A proline in a loop between a helix and a strand, preceded by two aspartates and with arginines nearby, gave this site its character. The target was an HTH LysR-type domain-containing protein from an unclassified Pseudomonas, possibly a single domain of it, and the binder was a nanobody. All structures here were modelled, so every effect on binding is a prediction, not a measurement.

Target sequence: MLDDLHSTDLNLMVVFATLMHERSVTLCAARLAVRQSTISGSLARLRTLFDDPLFIRAGRGVRPTQKALELARSIGPALELLHAALTHDCSSLSTESPTESPTQAIPNP

Starting nanobody: DVQLVESGGGLVQPGGSLRLSCAASESIISKGTMAWYRQGPGEQRELVAVIYLDGRTDYADSVKGRFTISRDNAKNMVYLLMSNLRPEDTAVYYCNRIDAEPWGQGTQVTVSS

Predicted starting complex, target first:
């Protein structure tokens, strides 16, 4: 079961979901703080993985293919579950020490 | 090794038409999705047209309405009919499956007066 996941770079799923949201390689790169060439390389790998273009040039950005729309229905919720698990498992004990909704900041290492 | 041979390129005037051909082995055709890409001078290769096994097609906006991808499974051929050509369509054109390497040598299309 997990053997297929072991051989797959799951960070590609984050790129996929970000492209689904941004519809722009440039904005996707900016949001993930990487170069556009990194996104283009990730898209090529995603295309190989799913045997589909996933995104095609449209206007100033990209539009998803039908396959990409179908995949988003599974990949989106899966990433939300993973995110929820990471938030639940972070070092803070939110169940005993609730705080006001602060500006989210990525913790330093 | 899988063989892909692109042909039909050439020099054409703006507004002209050209039909590119791609000879592919049956094992490539039987895997379904085929596409045409192009690479202009100093540019990265970009996908311009795709045809699925079920016959659906899709196109980059820059060529939509001017280019038509088709296939002939009996002849193991994929085609790109290009019409109303513009100088910006000048590129080397390649056909392949979406996820395949290696690439063929491509066929040069040059649109100039």
């Amino acid at each position: 079961m997990l053997d297929d996941l072991h051989s797959t770079d799951l960070n590609l799923m984050v790129v996929f979901a970000t492209l689904m949201h941004e519809r722009s390689v440039t904005l996707c790169a900016a949001r993930l703080a990487v170069r556009q060439s990194t996104i283009s390389g990730s898209l090529a790998r995603l295309r190989t993985l799913f045997d589909d273009p996933l995104f095609i040039r449209a206007g100033r950005g990209v539009r998803p293919t039908q396959k990409a729309l179908e995949l988003a229905r599974s990949i989106g919720p899966a990433l939300e579950l993973l995110h929820a698990a990471l938030t639940h498992d972070c070092s803070s004990l939110s169940t005993e020490s609730p705080t006001e909704s602060p500006t989210q900041a990525i913790p330093n290492p | 090794d899988v063989q892909l041979v692109e042909s039909g390129g050439g020099l054409v005037q703006p507004g002209g038409s050209l039909r590119l051909s791609c000879a592919a082995s049956e094992s490539i055709i039987s895997k379904g999705t085929m596409a045409w890409y192009r690479q202009g001078p100093g540019e990265q290769r970009e996908l311009v047209a795709v045809i699925y096994l079920d016959g659906r097609t899709d196109y980059a906006d820059s060529v939509k309405g001017r280019f038509t991808i088709s296939r002939d499974n009996a002849k193991n051929m994929v085609y790109l009919l290009m019409s109303n050509l513009r100088p910006e369509d000048t590129a080397v054109y390649y056909c392949n499956r979406i996820d395949a390497e290696p690439w063929g040598q491509g066929t040069q299309v040059t649109v100039s007066s």

Numbering runs sequentially along each chain, not by an antibody scheme. At the start, the binder's Leu47, Val50 and Ile98 lay against target Pro53, while its Tyr52 hydrogen-bonded to Asp52. Further along, binder Asp58 and Tyr59 engaged target Arg63, and binder Asp61 met Arg57, Ala58 and Gly59. Each step was built on the reference, the best design so far.

## Step 1: R56G

R56G removed a CDR2 side chain that only grazed target Gln66. Predicted binding was reduced. Gly56 made no lasting contact, and so faint a lost interaction explained little; glycine may also have loosened the loop.

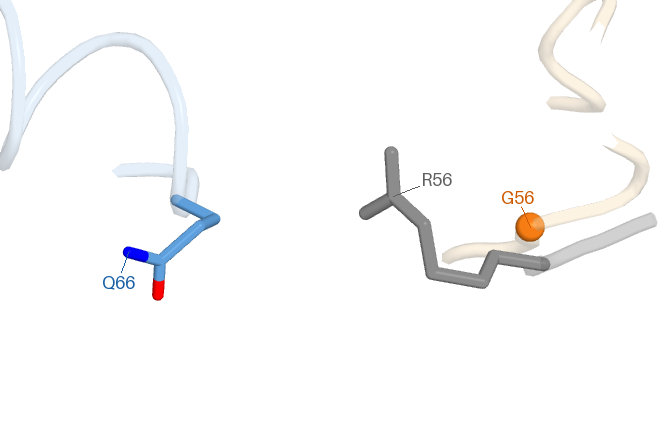
R56G near target Gln66, with the old side chain gray, the new residue orange and target residues blue. Only one of the repeated predictions is pictured each time, with dashes for its possible hydrogen bonds; only those that persist from model to model count as bonds in the text.

## Step 2: V50P and R56Y

V50P replaced the CDR2 valine resting on target Pro53, and R56Y replaced the arginine near Gln66. The pair brought a large predicted loss, and the binder could not be placed reliably. Proline lacks a backbone NH and may have distorted its strand, although the tyrosine could also have been responsible.

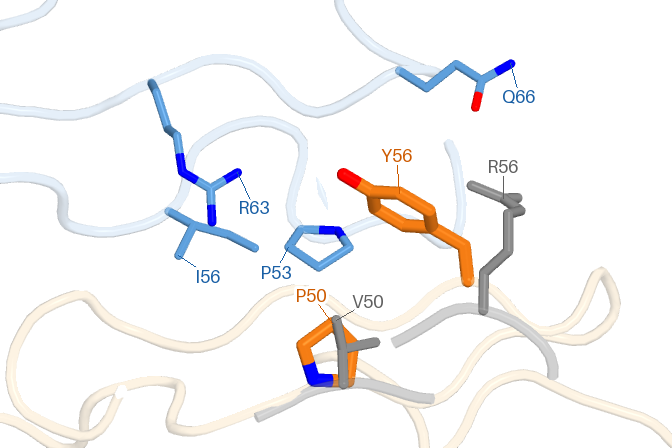
V50P and R56Y overlaid on the earlier pose, with target Pro53, Ile56, Arg63 and Gln66.

## Step 3: A100R

A100R put a long, positive side chain in CDR3, where alanine had no consistent contact. This design was predicted to bind better and became the reference. Arg100 lay against target Thr48, hydrogen-bonded to its backbone and formed a salt bridge with Asp51. Its reach and charge probably let it use polar groups that alanine could not.

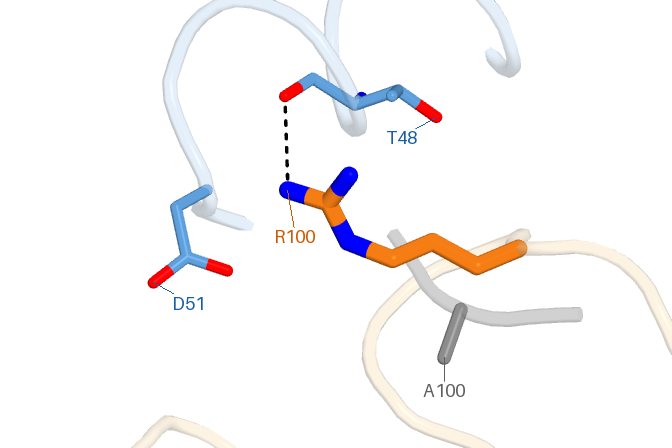
A100R beside target Thr48 and Asp51.

## Step 4: R97S

R97S shortened a CDR3 residue that had no stable contact with the target. The predicted effect was strongly negative. Ser97 made none either, so contacts did not explain the result. The arginine may have supported the loop's shape or complemented the nearby acidic patch from a distance.

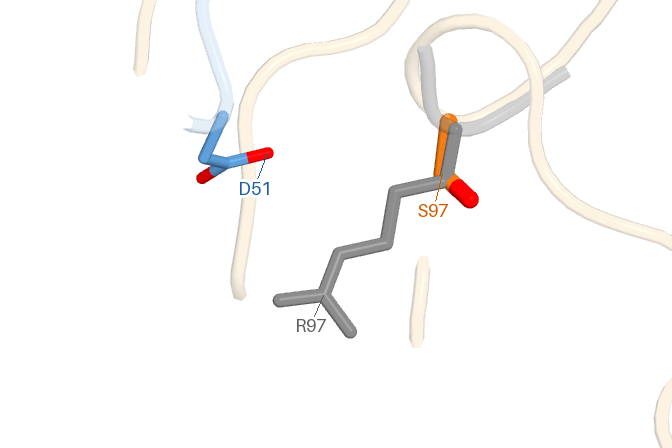
R97S with target Asp51.

## Step 5: Y52T and D99Y

Y52T changed the CDR2 tyrosine that bonded to target Asp52 and leaned on Pro53. D99Y changed a CDR3 aspartate that, in the reference, touched target Ala44, formed a salt bridge with Arg47 and made a backbone hydrogen bond to Thr48. Together they were predicted to be very damaging. No dependable pose emerged, perhaps because both a ring and a charge pair had been removed.

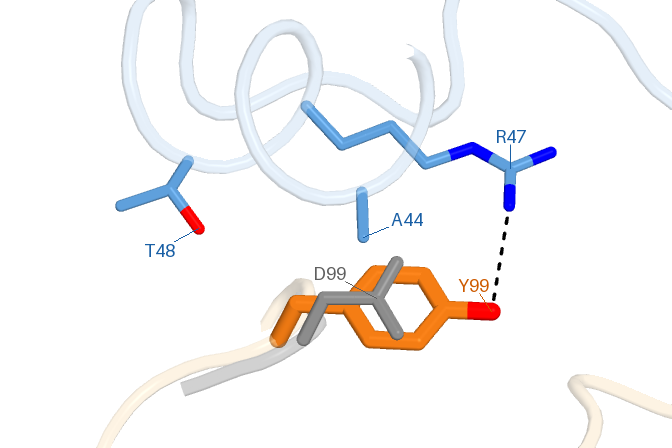
D99Y near target Ala44, Arg47 and Thr48.

## Step 6: D99L

D99L alone exchanged the acidic partner of target Arg47 for a hydrophobic residue of similar shape. Predicted binding fell sharply. Leu99 still lay against Arg47, but the salt bridge and the contacts with Ala44 and Thr48 were gone. Binder Arg100 also stopped packing against Thr48, though Ile98 gained contact with Asp51. This single mutation suggested that position 99 needed its negative charge.

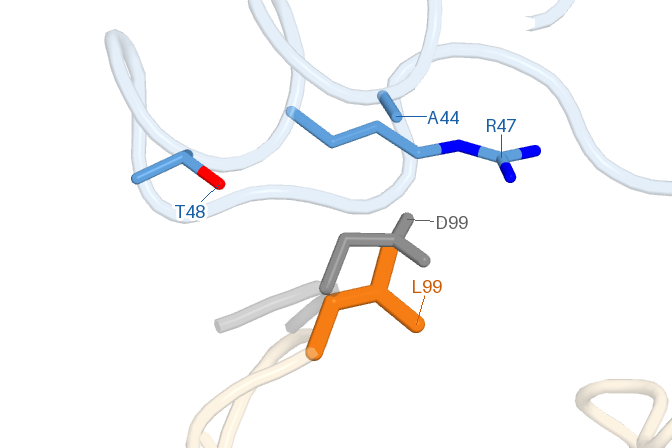
D99L among target Ala44, Arg47 and Thr48.

## Step 7: T33D and D99V

T33D altered a CDR1 threonine that brushed target Asp51, while D99V replaced the aspartate paired with Arg47. The variant was predicted to bind much worse, and its placement was uncertain. Valine could not form the salt bridge, and Asp33 may have added repulsion from Asp51.

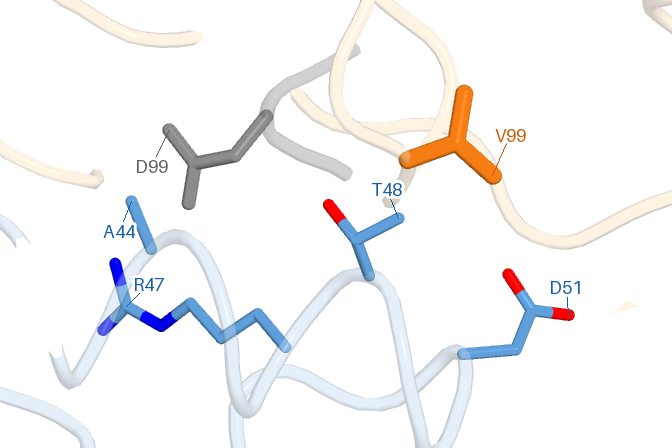
D99V overlaid on the earlier pose, with target Ala44, Arg47, Thr48 and Asp51.

## Step 8: Y59M

Y59M changed a CDR2 residue that had a backbone hydrogen bond with target Arg63. A predicted loss followed. The bond disappeared, and Met59 only skimmed target Ile56, Arg57 and Arg63. The aromatic ring may have helped hold the backbone in position, showing how a side chain could matter to a bond it did not itself make.

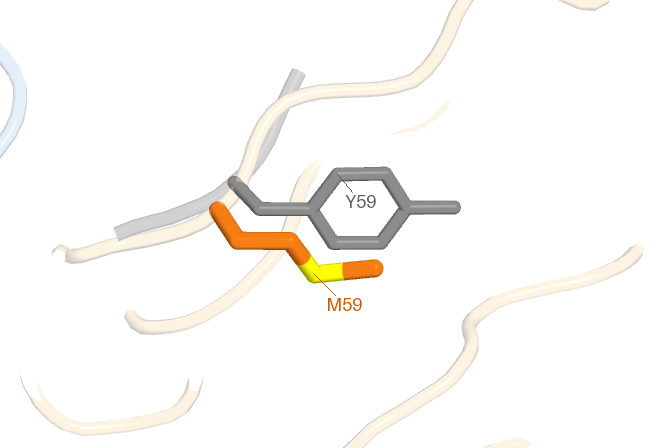
Y59M, with no target residue close enough to be drawn.

## Step 9: T33Y and R97Y

T33Y and R97Y introduced tyrosines in place of the threonine at the edge of target Asp51 and the arginine without a regular partner. The predicted loss was large, with no convincing pose. The rings may have crowded the interface, or Arg97 may have been missed, as in step 4.

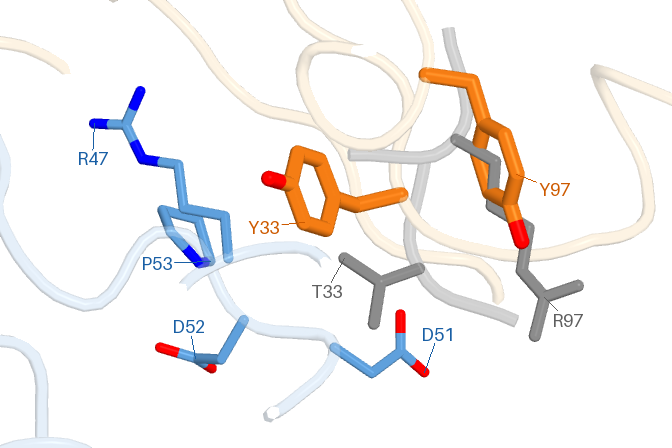
T33Y and R97Y near target Arg47, Asp51, Asp52 and Pro53.

## Step 10: D58R and Y59F

D58R reversed the charge of a CDR2 residue that rested on target Ile56 and paired with Arg63. Y59F removed the hydroxyl from its neighbour, which bonded to Arg63 through the backbone. Predicted binding was greatly reduced, and the complex had no trustworthy arrangement. Repulsion between binder Arg58 and target Arg63 was a plausible cause, but neither mutation was tested alone.

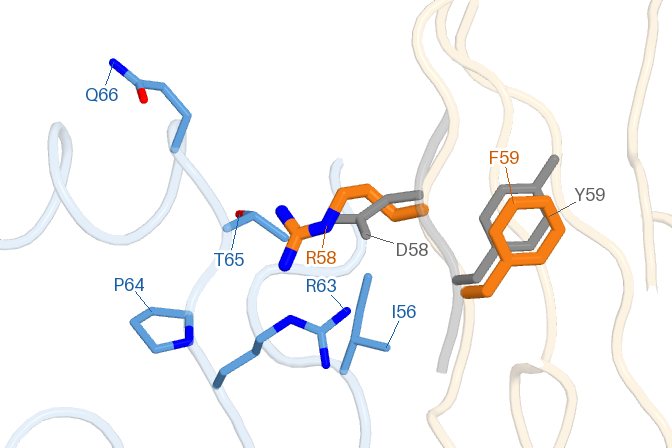
D58R and Y59F with target Ile56, Arg63, Pro64, Thr65 and Gln66.

## Step 11: V50N and I98W

V50N made the valine on target Pro53 polar, and I98W enlarged the isoleucine lying against Arg47 and Pro53. The combination was predicted to be highly damaging. No reliable pose was found. Asparagine may have suited the nonpolar proline ring poorly, and tryptophan may have been too bulky.

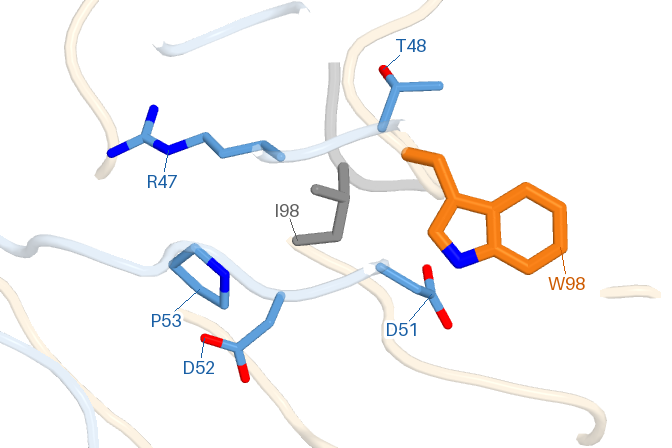
I98W overlaid on the earlier pose, with target Arg47, Thr48, Asp51, Asp52 and Pro53.

## Step 12: Y52H and Y59W

Y52H shrank the ring contacting target Asp52 and Pro53, while Y59W enlarged the residue bonded to Arg63. Their predicted effect was markedly negative. Trp59 kept the backbone bond, but His52 lost the hydrogen bond and only grazed Asp52 and Pro53. Binder Leu47 also came away from Pro53, suggesting that packing around the proline had loosened.

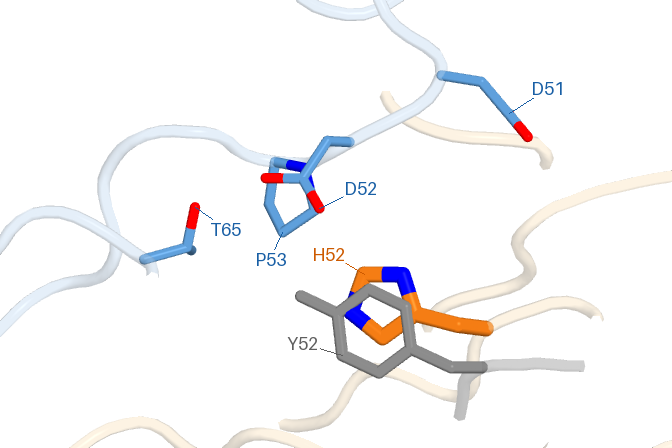
Y52H near target Asp51, Asp52, Pro53 and Thr65.

## Step 13: Y52H and R100N

Y52H again replaced the partner of target Asp52 and Pro53, now alongside R100N, which replaced the arginine reaching Thr48 and Asp51. This design was predicted to bind worse. His52 made only glancing contacts, and Asn100 had no persistent ones. Binder Thr33 gained a backbone hydrogen bond to Asp51 and Ile98 settled against it, apparently without compensating. Both new side chains were probably too short to reproduce the old interactions.

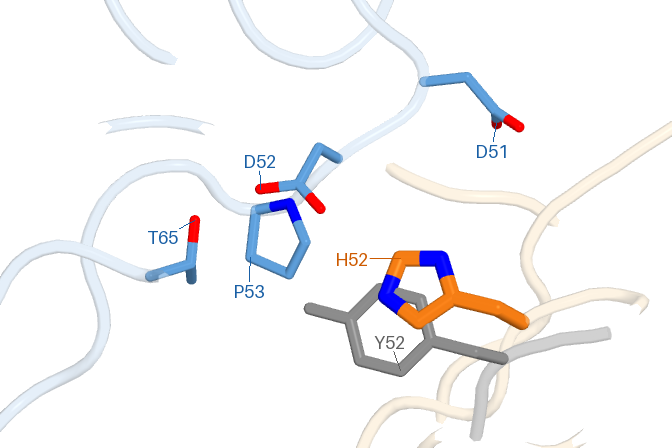
Y52H in this variant, with target Asp51, Asp52, Pro53 and Thr65.

## Step 14: V50T and R97V

V50T added a hydroxyl where valine met target Pro53, and R97V replaced the arginine that had no fixed contact. The result was a steep predicted loss and an unresolved pose. Polarity beside the proline may have hurt, but removing Arg97 had already been costly by itself.

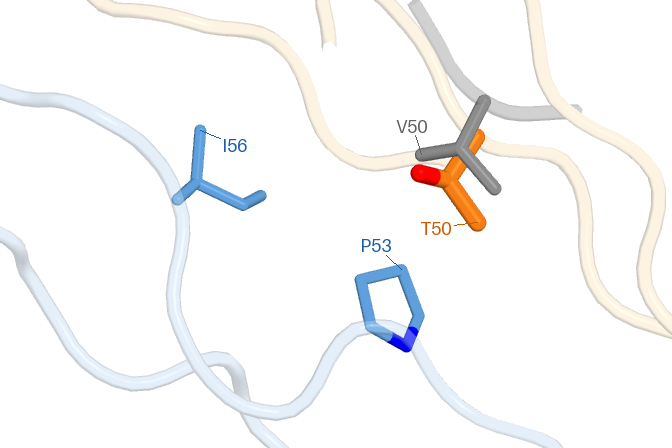
V50T beside target Pro53 and Ile56.

## Step 15: D58G and D99M

D58G and D99M replaced the aspartates paired with target Arg63 and Arg47, respectively. Predicted binding dropped far below that of the reference, and the binder found no credible position. Neither new residue could form a salt bridge, which probably weakened both ends of the interface.

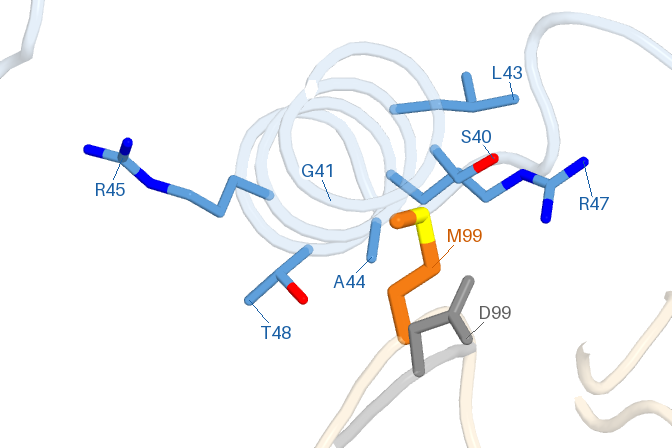
D99M overlaid on the earlier pose, with target residues including Ala44, Arg47 and Thr48.

## Step 16: I98L and D99E

I98L shifted the branching of the side chain against target Arg47 and Pro53. D99E lengthened the acid that contacted Ala44, Arg47 and Thr48. The pair gave a predicted gain and became the reference.

Leu98 lay against target Arg47, Asp51, Asp52 and Pro53 and made a backbone hydrogen bond to Thr48. Glu99 lost its own bond to Thr48 but kept the Ala44 contact and the salt bridge, while also packing along Arg47. Binder Leu47 reached target Arg47 too. Conserving the chemistry while adjusting shape seemed to improve the fit, though neither mutation could be credited separately.

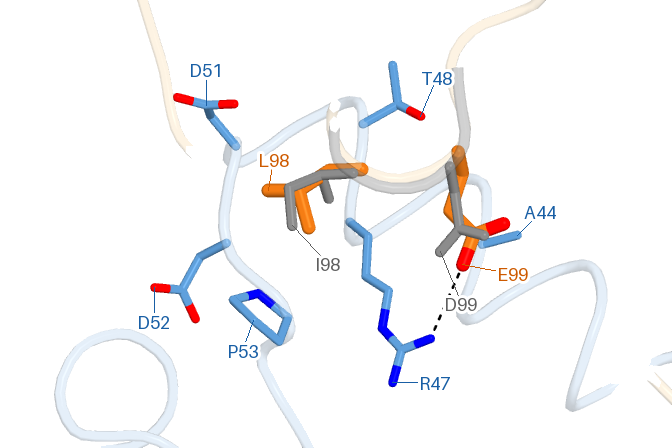
I98L and D99E with target Ala44, Arg47, Thr48, Asp51, Asp52 and Pro53.

## What the target wanted

The best design carried A100R, I98L and D99E. It was predicted to bind far better than the start, with moderate confidence in its modelled interface.

Final nanobody: DVQLVESGGGLVQPGGSLRLSCAASESIISKGTMAWYRQGPGEQRELVAVIYLDGRTDYADSVKGRFTISRDNAKNMVYLLMSNLRPEDTAVYYCNRLEREPWGQGTQVTVSS

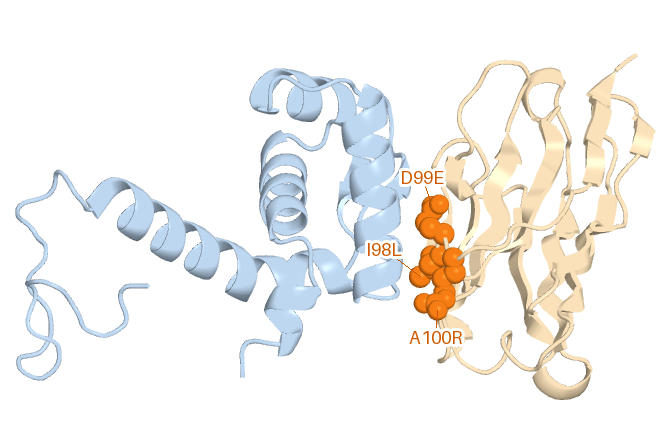
The final complex, with the target pale blue, the binder pale orange and the mutated side chains as orange spheres.

The predictions favored nonpolar side chains around target Pro53, supplied by binder Leu47, Val50 and Leu98, with Tyr52 reaching Asp52. They favored acids at binder positions 58 and 99, facing target Arg63 and Arg47. Arginine was preferred at 100 beside Thr48, although its salt bridge to Asp51 was absent from the final model. Binder Tyr59 supplied a backbone bond, as did Asp61, which was never varied. Arg56 and especially Arg97 were worth keeping despite little or no direct contact.

The clearest things to avoid were removing the acid at 99 and losing Arg97. Polar residues or proline at 50, smaller residues at 52, loss of the acid at 58 and tryptophan at 98 also accompanied predicted losses, but only in paired mutations, so those warnings were less certain.